A lysine on an exposed loop is the landmark of this site: in the target, bacterial glycine cleavage system H protein, it normally carries the lipoyl cofactor.

Target sequence: MSYPADYKYTKEHEWISVDGAKGLVGITDYAQNSLGDIVFVDLPKVGDKVEAGKIFGSVESVKAVSDLYSPVTGTVTEVNETLKDAPEKINADANATWMLKVDVSDAAELNGLLSAADYEKFVSEETGH

Starting binder sequence: EDLFDEIIEEFKRFSEEEFEEKLDEIVERAERYLRELERREGGEEARRFPNREELRRHLERIFYYIMKKKREAEQ

Modelled complex:
């Protein structure tokens, strides 16, 4: 499994890729693998506010439903509408399949997120009993 | 295998018409299964489907995903 080094990660298995004040948000390869075949995503609308650590939507697979938690506080500027018809794109390449674009209102929140190395360690500890 | 694995195999064999005819029955089967599972094990599964309508929507989404994959395989 691969975790892009320039992304930041939550313990709830979301990633954020930041370029200036703009953030792209998705779920990790570990999350899509754990969920299995994704059949639906429930995402907010453009203009909605998201808060760090709070639920912004959900993802449904054949076998499970999981809440999606925002890595940052901000305003949704774009939603990936292709996921309405092709949610399985997340299974194909989770790292490339963003769900939201967010204007990040508090960049300091990024300092509380996991690096790729720390996230990889976190995942290994959850699965390595 | 759990009941949802059985339901998925049934859905693979259904036409849309058969699905519409049988959906109420399948929702009832799934609901009974989840109540029994909650009684034995408790916890998170019951929370995911707080009512029958949410369970129905989930099953519909699974069926139409399966139909989409079938159409793609035929092309």
């Amino acid at each position: 499994m691969s975790y892009p080094a320039d992304y930041k990660y939550t313990k709830e298995h979301e990633w954020i890729s930041v370029d200036g004040a703009k953030g792209l948000v998705g779920i990790t390869d570990y999350a899509q693998n754990s969920l299995g075949d994704i059949v639906f995503v429930d995402l907010p609308k453009v203009g909605d506010k998201v808060e760090a650590g709070k639920i912004f939507g959900s993802v449904e697979s054949v076998k499970a439903v999981s809440d999606l938690y925002s890595p940052v506080t901000g305003t949704v500027t774009e939603v990936n509408e292709t996921l309405k018809d092709a949610p399985e794109k997340i299974n194909a390449d989770a790292n490339a399949t963003w769900m939201l674009k967010v204007d990040v209102s508090d960049a300091a929140e990024l300092n509380g997120l996991l690096s790729a190395a720390d996230y990889e360690k976190f995942v290994s500890e959850e699965t390595g009993h | 295998e759990d009941l949802f694995d059985e339901i998925i195999e049934e859905f693979k064999r259904f036409s849309e018409e058969e699905f519409e005819e049988k959906l109420d029955e399948i929702v009832e089967r799934a609901e009974r299964y989840l109540r029994e599972l909650e009684r034995r094990e408790g916890g998170e599964e019951a929370r995911r489907f707080p009512n029958r309508e949410e369970l129905r929507r989930h099953l519909e989404r699974i069926f139409y995903y399966i139909m989409k994959k079938k159409r793609e395989a035929e092309q």

The lysine is the target's K63. Every edit is to the helical binder, and each variant is compared with the working design, the best so far. All structures and binding effects here are a computer model's presumably sensible estimates, and none has been measured.

## Variant 1

Q: Binder Y65, in helix 4, rests against target D37 and V39. Is the target predicted to be bound less tightly after Y65→M?

A: No, more tightly, and the edit stays. Methionine keeps that packing and reaches target V62, perhaps because a flexible chain fits between the valines better than a rigid ring.

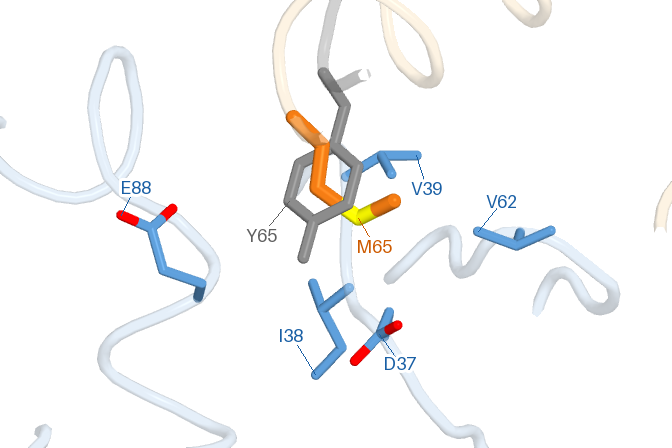
Y65→M near target D37, V39 and V62, with the old side chain gray, the new one orange and target residues blue. Only one of the repeated predictions is pictured each time, with dashes for its possible hydrogen bonds; the text goes by what most predictions agree on, which may be fewer bonds.

## Variant 2

Q: Binder D5, in helix 1, has no lasting target contact. Imagine a version differing only by D5→E. How does its predicted affinity compare?

A: It is roughly unchanged, so D5 stays. The longer acid finds no steady partner either.

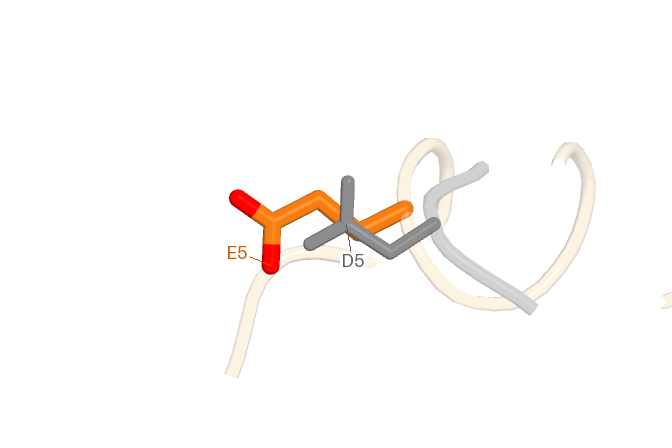
D5→E, with no target residue near enough to draw.

## Variant 3

Q: Binder R61, in helix 4, lies against target V39 and F40 and forms a salt bridge with E60. Does R61→Q help or hurt predicted binding?

A: It hurts badly and is dropped. No reliable binding arrangement emerges. Shorter and neutral, glutamine probably cannot replace arginine's combination of packing and charge pairing.

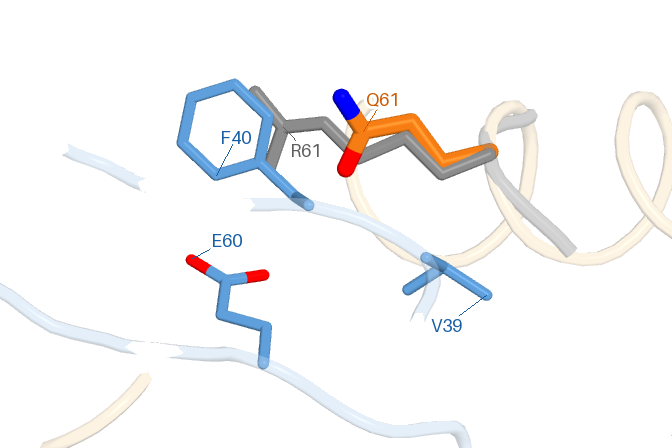
R61→Q beside target V39, F40 and E60.

## Variant 4

Q: Besides R61, with those same partners, helix 4 carries E72, near the like-charged target E88. Do R61→I and E72→K render the binder less effective in the prediction?

A: Yes, far less, and both are dropped. The docking becomes uncertain. Lysine should suit E88, but losing the arginine may overwhelm any benefit; the pair cannot be separated here.

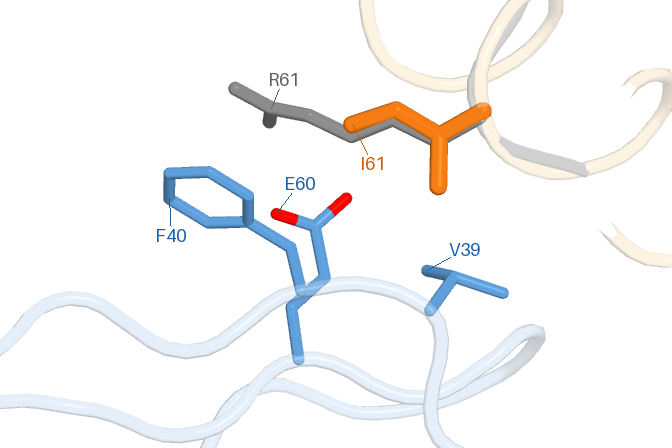
R61→I near target V39, F40 and E60, with the variant overlaid on the earlier design's pose.

## Variant 5

Q: Neither binder D5 nor I66, in helix 4, touches the target steadily. How is predicted binding affected by D5→E with I66→V?

A: Positively, and both join the working design. Neither gains a steady contact, so the interface offers no explanation. Since D5→E alone changed little, I66→V seems to matter, by itself or in combination.

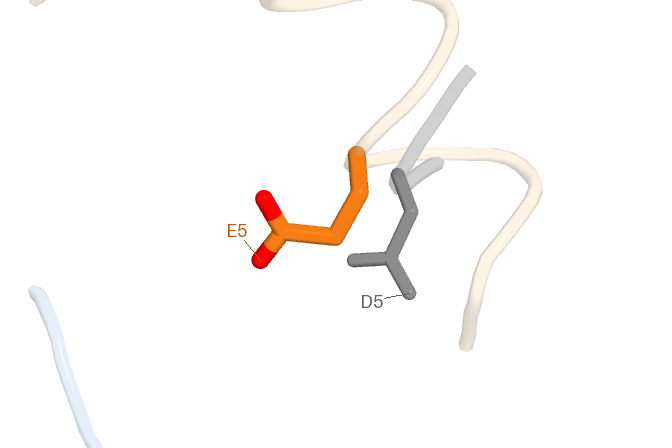
D5→E, with no target residue within drawing range.

## Variant 6

Q: Binder M65 sits against target D37, V39 and V62. Will predicted binding be looser after M65→Y?

A: Yes, and methionine stays. Tyrosine keeps those partners and adds a hydrogen bond to D37, but binder H58 loses its packing on target E60 and its hold on V62. The ring may shift the binder, costing more than the new bond earns.

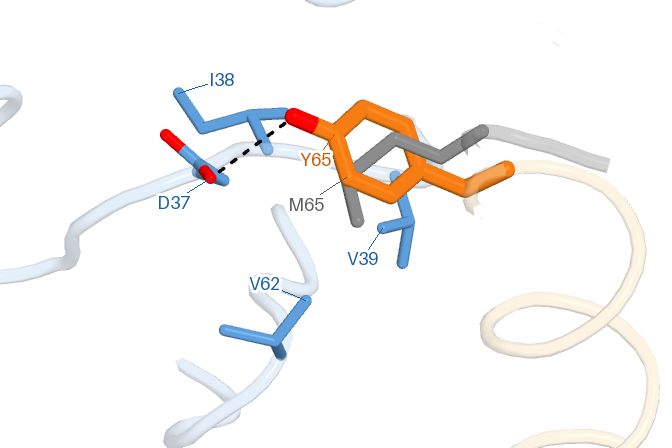
M65→Y among target D37, V39 and V62.

## Variant 7

Q: Binder I8, in helix 1, leans on target V62. Picture the working design with only I8→A. How does its expected affinity compare?

A: It is higher, and alanine is adopted. It only grazes V62, but binder D2 and E5 now pack against target K63. Less bulk may let the start of the chain settle closer to the lysine.

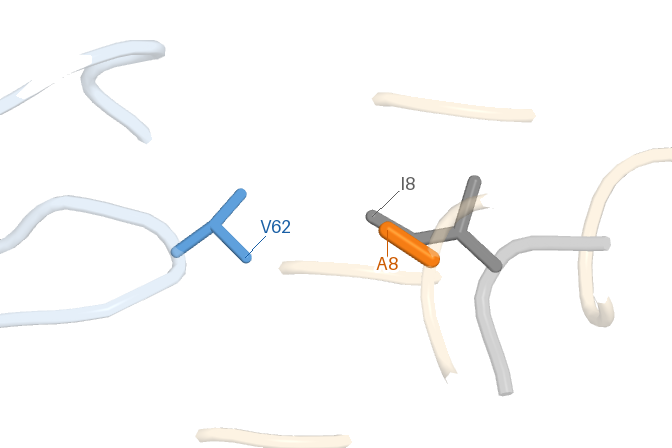
I8→A next to target V62.

## Variant 8

Q: Binder A8 just brushes target V62. In the model, does A8→V help or hurt?

A: Neither, so alanine remains. Valine packs against V62, while binder F4 loses that contact and D2 and E5 leave target K63. The gain and losses apparently cancel.

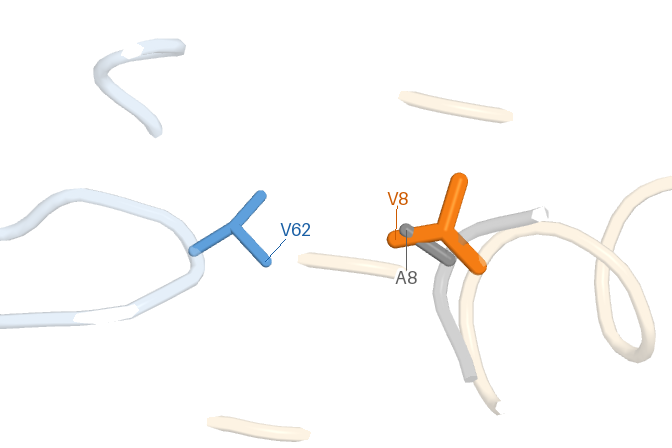
A8→V next to target V62.

## Variant 9

Q: Binder E5 packs and pairs charges with target K63. Binder K68, in helix 4, hydrogen-bonds to the target's D85 backbone and forms a salt bridge with E88. Do E5→F and K68→Q make for a less effective predicted binder?

A: Yes, much less, and neither is kept. The model cannot place the binder with confidence. Both edits remove a complementary charge, so either could be responsible.

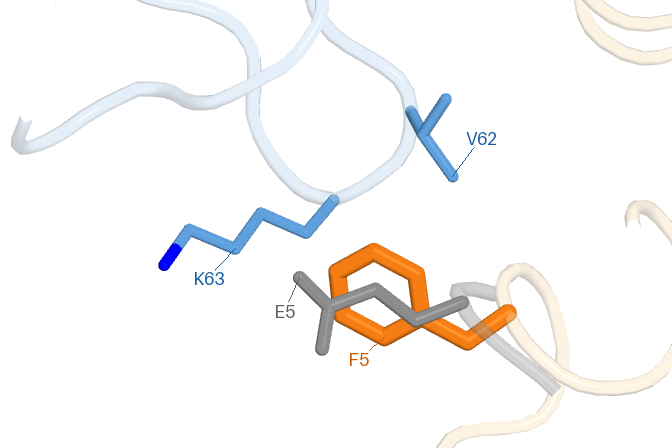
E5→F near target V62 and K63.

## Variant 10

Q: Binder H58, in helix 4, packs against target E60 and V62, hydrogen-bonding to E60 and the V62 backbone. How does H58→Y affect modelled binding?

A: Very negatively, so histidine stays. Tyrosine bonds to the target's S61 and V62 backbone but gives up E60 and the packing. Binder D2 and F4 also lose their contacts. The larger ring probably fits this spot poorly.

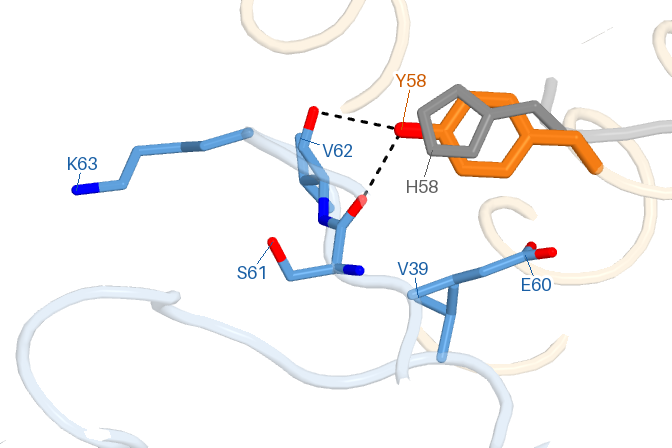
H58→Y beside target E60, S61 and V62.

## Variant 11

Q: The binder's loop residue F49 rests on target V65, and its M65 on target D37, V39 and V62. Is a looser hold predicted after F49→L and M65→L?

A: Yes, and both are discarded. L49 has no stable contact, while L65 trades target V62 for E88. Leucine may lack the reach needed at either position.

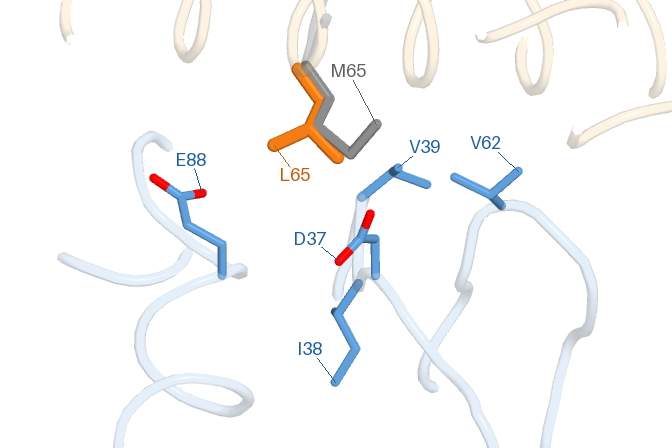
M65→L near target D37, V39, V62 and E88.

## Variant 12

Q: Binder D2, at the chain's start, packs against target K63, while E21 in helix 2 has no steady partner. Imagine D2→N with E21→R. How does computed affinity compare?

A: It is higher, and both carry forward. N2 keeps the packing and hydrogen-bonds to K63's backbone, plausibly helped by an amide that can donate hydrogen bonds. R21 makes no steady contact, but might help by making the binder less negative toward an acidic target.

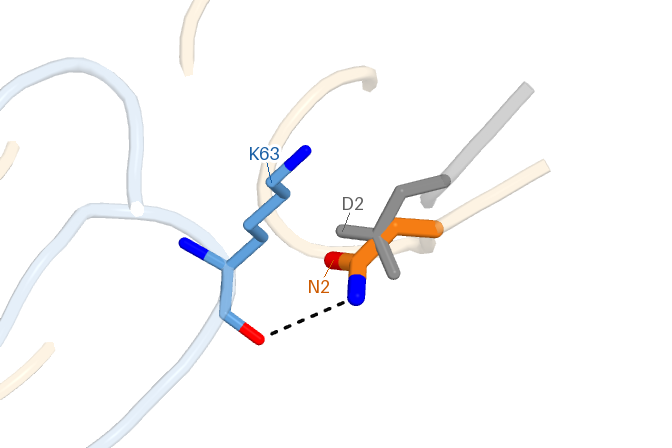
D2→N beside target K63.

## Variant 13

Q: Binder F49 lies on target V65, and binder I62, in helix 4, on target V62. Do F49→S and I62→M help or hurt the predicted affinity?

A: They hurt greatly and are dropped. Serine loses V65, and methionine only skims target V39 and V62. Binder R47 picks up target V65 and D67, but N2, R48 and H58 shed contacts. Thinner hydrophobic packing is a likely cause.

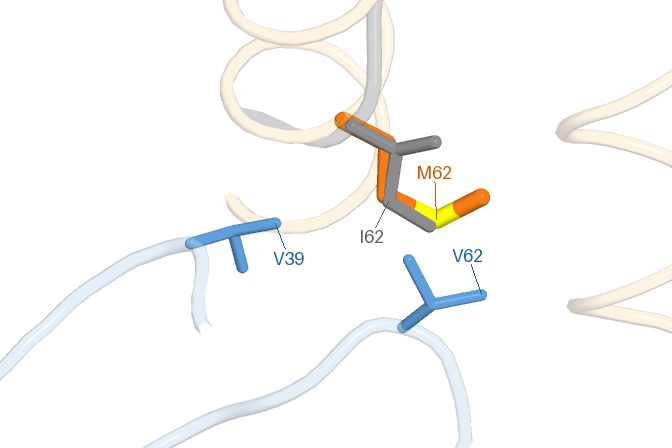
I62→M near target V39 and V62.

## Variant 14

Q: Binder E5 lies along target K63, and A8 grazes target V62. Do E5→D and A8→L leave the binder less effective, as modelled?

A: Yes, so neither stays. L8 packs against V62, but D5 only brushes that valine, and both D5 and N2 are off K63. A shorter acid, a bulkier neighbour or both may disengage this end from the lysine.

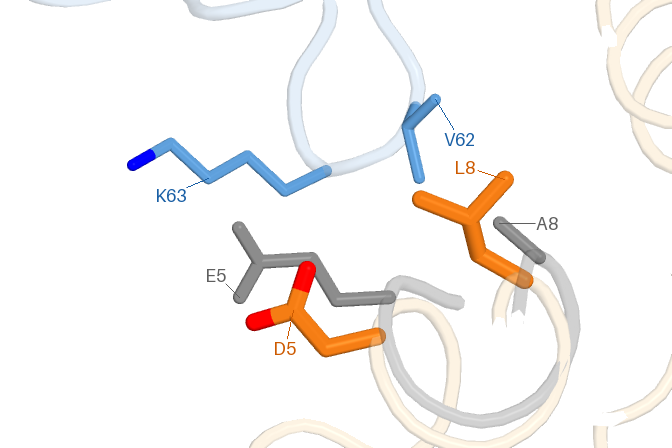
E5→D and A8→L near target V62 and K63.

## Variant 15

Q: Binder E45, in helix 3, scarcely reaches target K63. What does E45→L do to predicted binding?

A: It improves it, and leucine is kept. It lightly touches target K63, A64 and V65. A nonpolar side chain may suit this patch, though such faint contacts explain little.

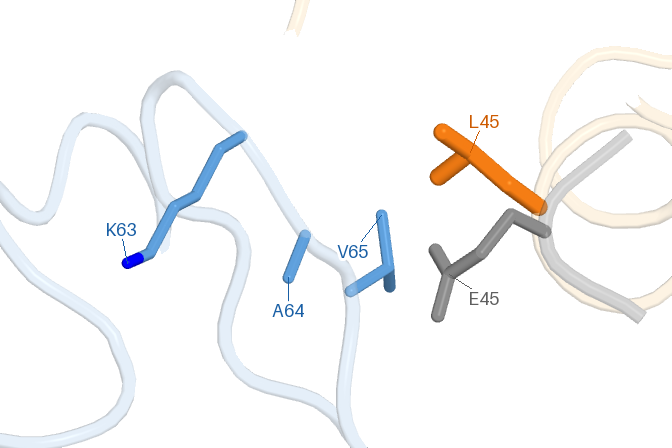
E45→L near target K63, A64 and V65.

## Variant 16

Q: Binder R48, in helix 3, packs on target V65 and forms a salt bridge with D67. Binder R61 still meets target V39, F40 and E60. Will R48→V and R61→Y loosen predicted binding?

A: Yes, severely, and both arginines stay. No dependable complex is modelled. Losing their salt bridges is a plausible cause, though R48's share is unknown.

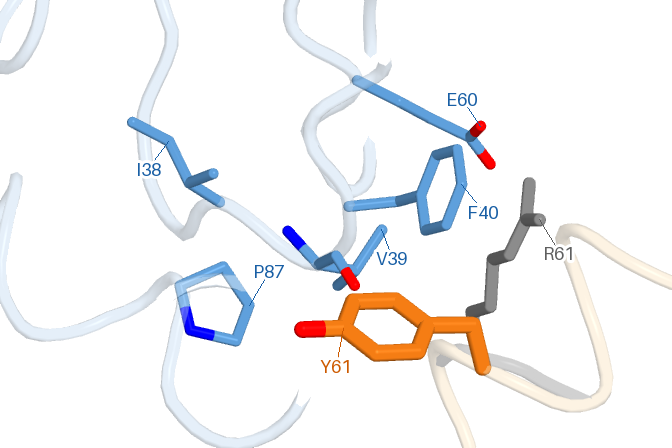
R61→Y near target V39, F40 and E60, with the variant superimposed on the earlier design's pose.

## Variant 17

Q: Binder E5 contacts target K63, and F49 contacts target V65. Consider a version with E5→D and F49→N. How does its expected affinity compare?

A: It is far lower, and both are set aside. D5 only skims target V62 and K63, while N49 and R48 have no hold on V65. Shortening the acid and removing the ring may each contribute.

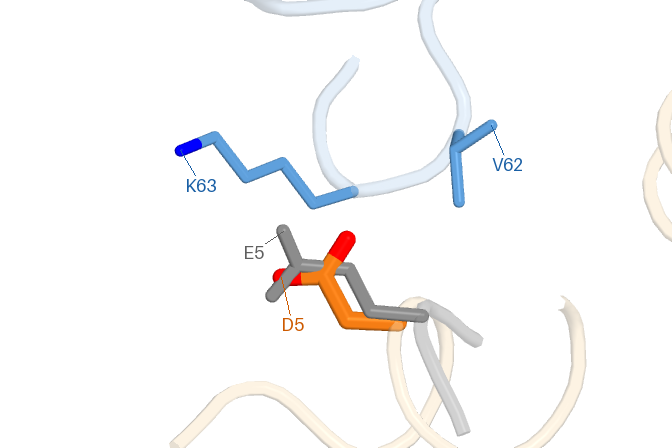
E5→D near target V62 and K63.

## What the target favors

The overall best is variant 15, carrying D2→N, D5→E, I8→A, E21→R, E45→L, Y65→M and I66→V. It is predicted to bind far better than the start, with a confidently modelled interface.

Final binder sequence: ENLFEEIAEEFKRFSEEEFERKLDEIVERAERYLRELERREGGELARRFPNREELRRHLERIFYMVMKKKREAEQ

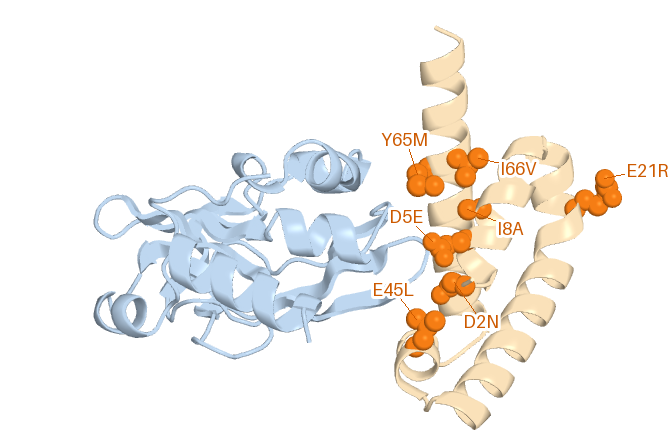
The final complex, with the target pale blue, the binder pale orange and side chains that differ from the start as orange spheres.

The predictions favor an interface carried by helix 4. Binder R61 spans target V39, F40 and E60, and every variant replacing it loses a convincing pose. Compact, hydrogen-bonding H58 suits target E60 and V62, while flexible M65 fares better than tyrosine. Binder F4 and I62 add hydrophobic packing on target V62.

Around that core, the model favors positive charges facing target acids: binder R48 at D67, K68 at E88 and K69 at D37, though none is tested alone. Target V65 appears to want binder F49's ring, whose replacements all come in paired edits that fare worse. Near target K63, the preferred design has an amide at binder position 2, a long acid at 5, a small side chain at 8 and leucine at 45.

The predictions argue against removing those charges, stripping hydrophobic cover from the target's valines, or adding bulk that wins a local contact while pulling neighbours away.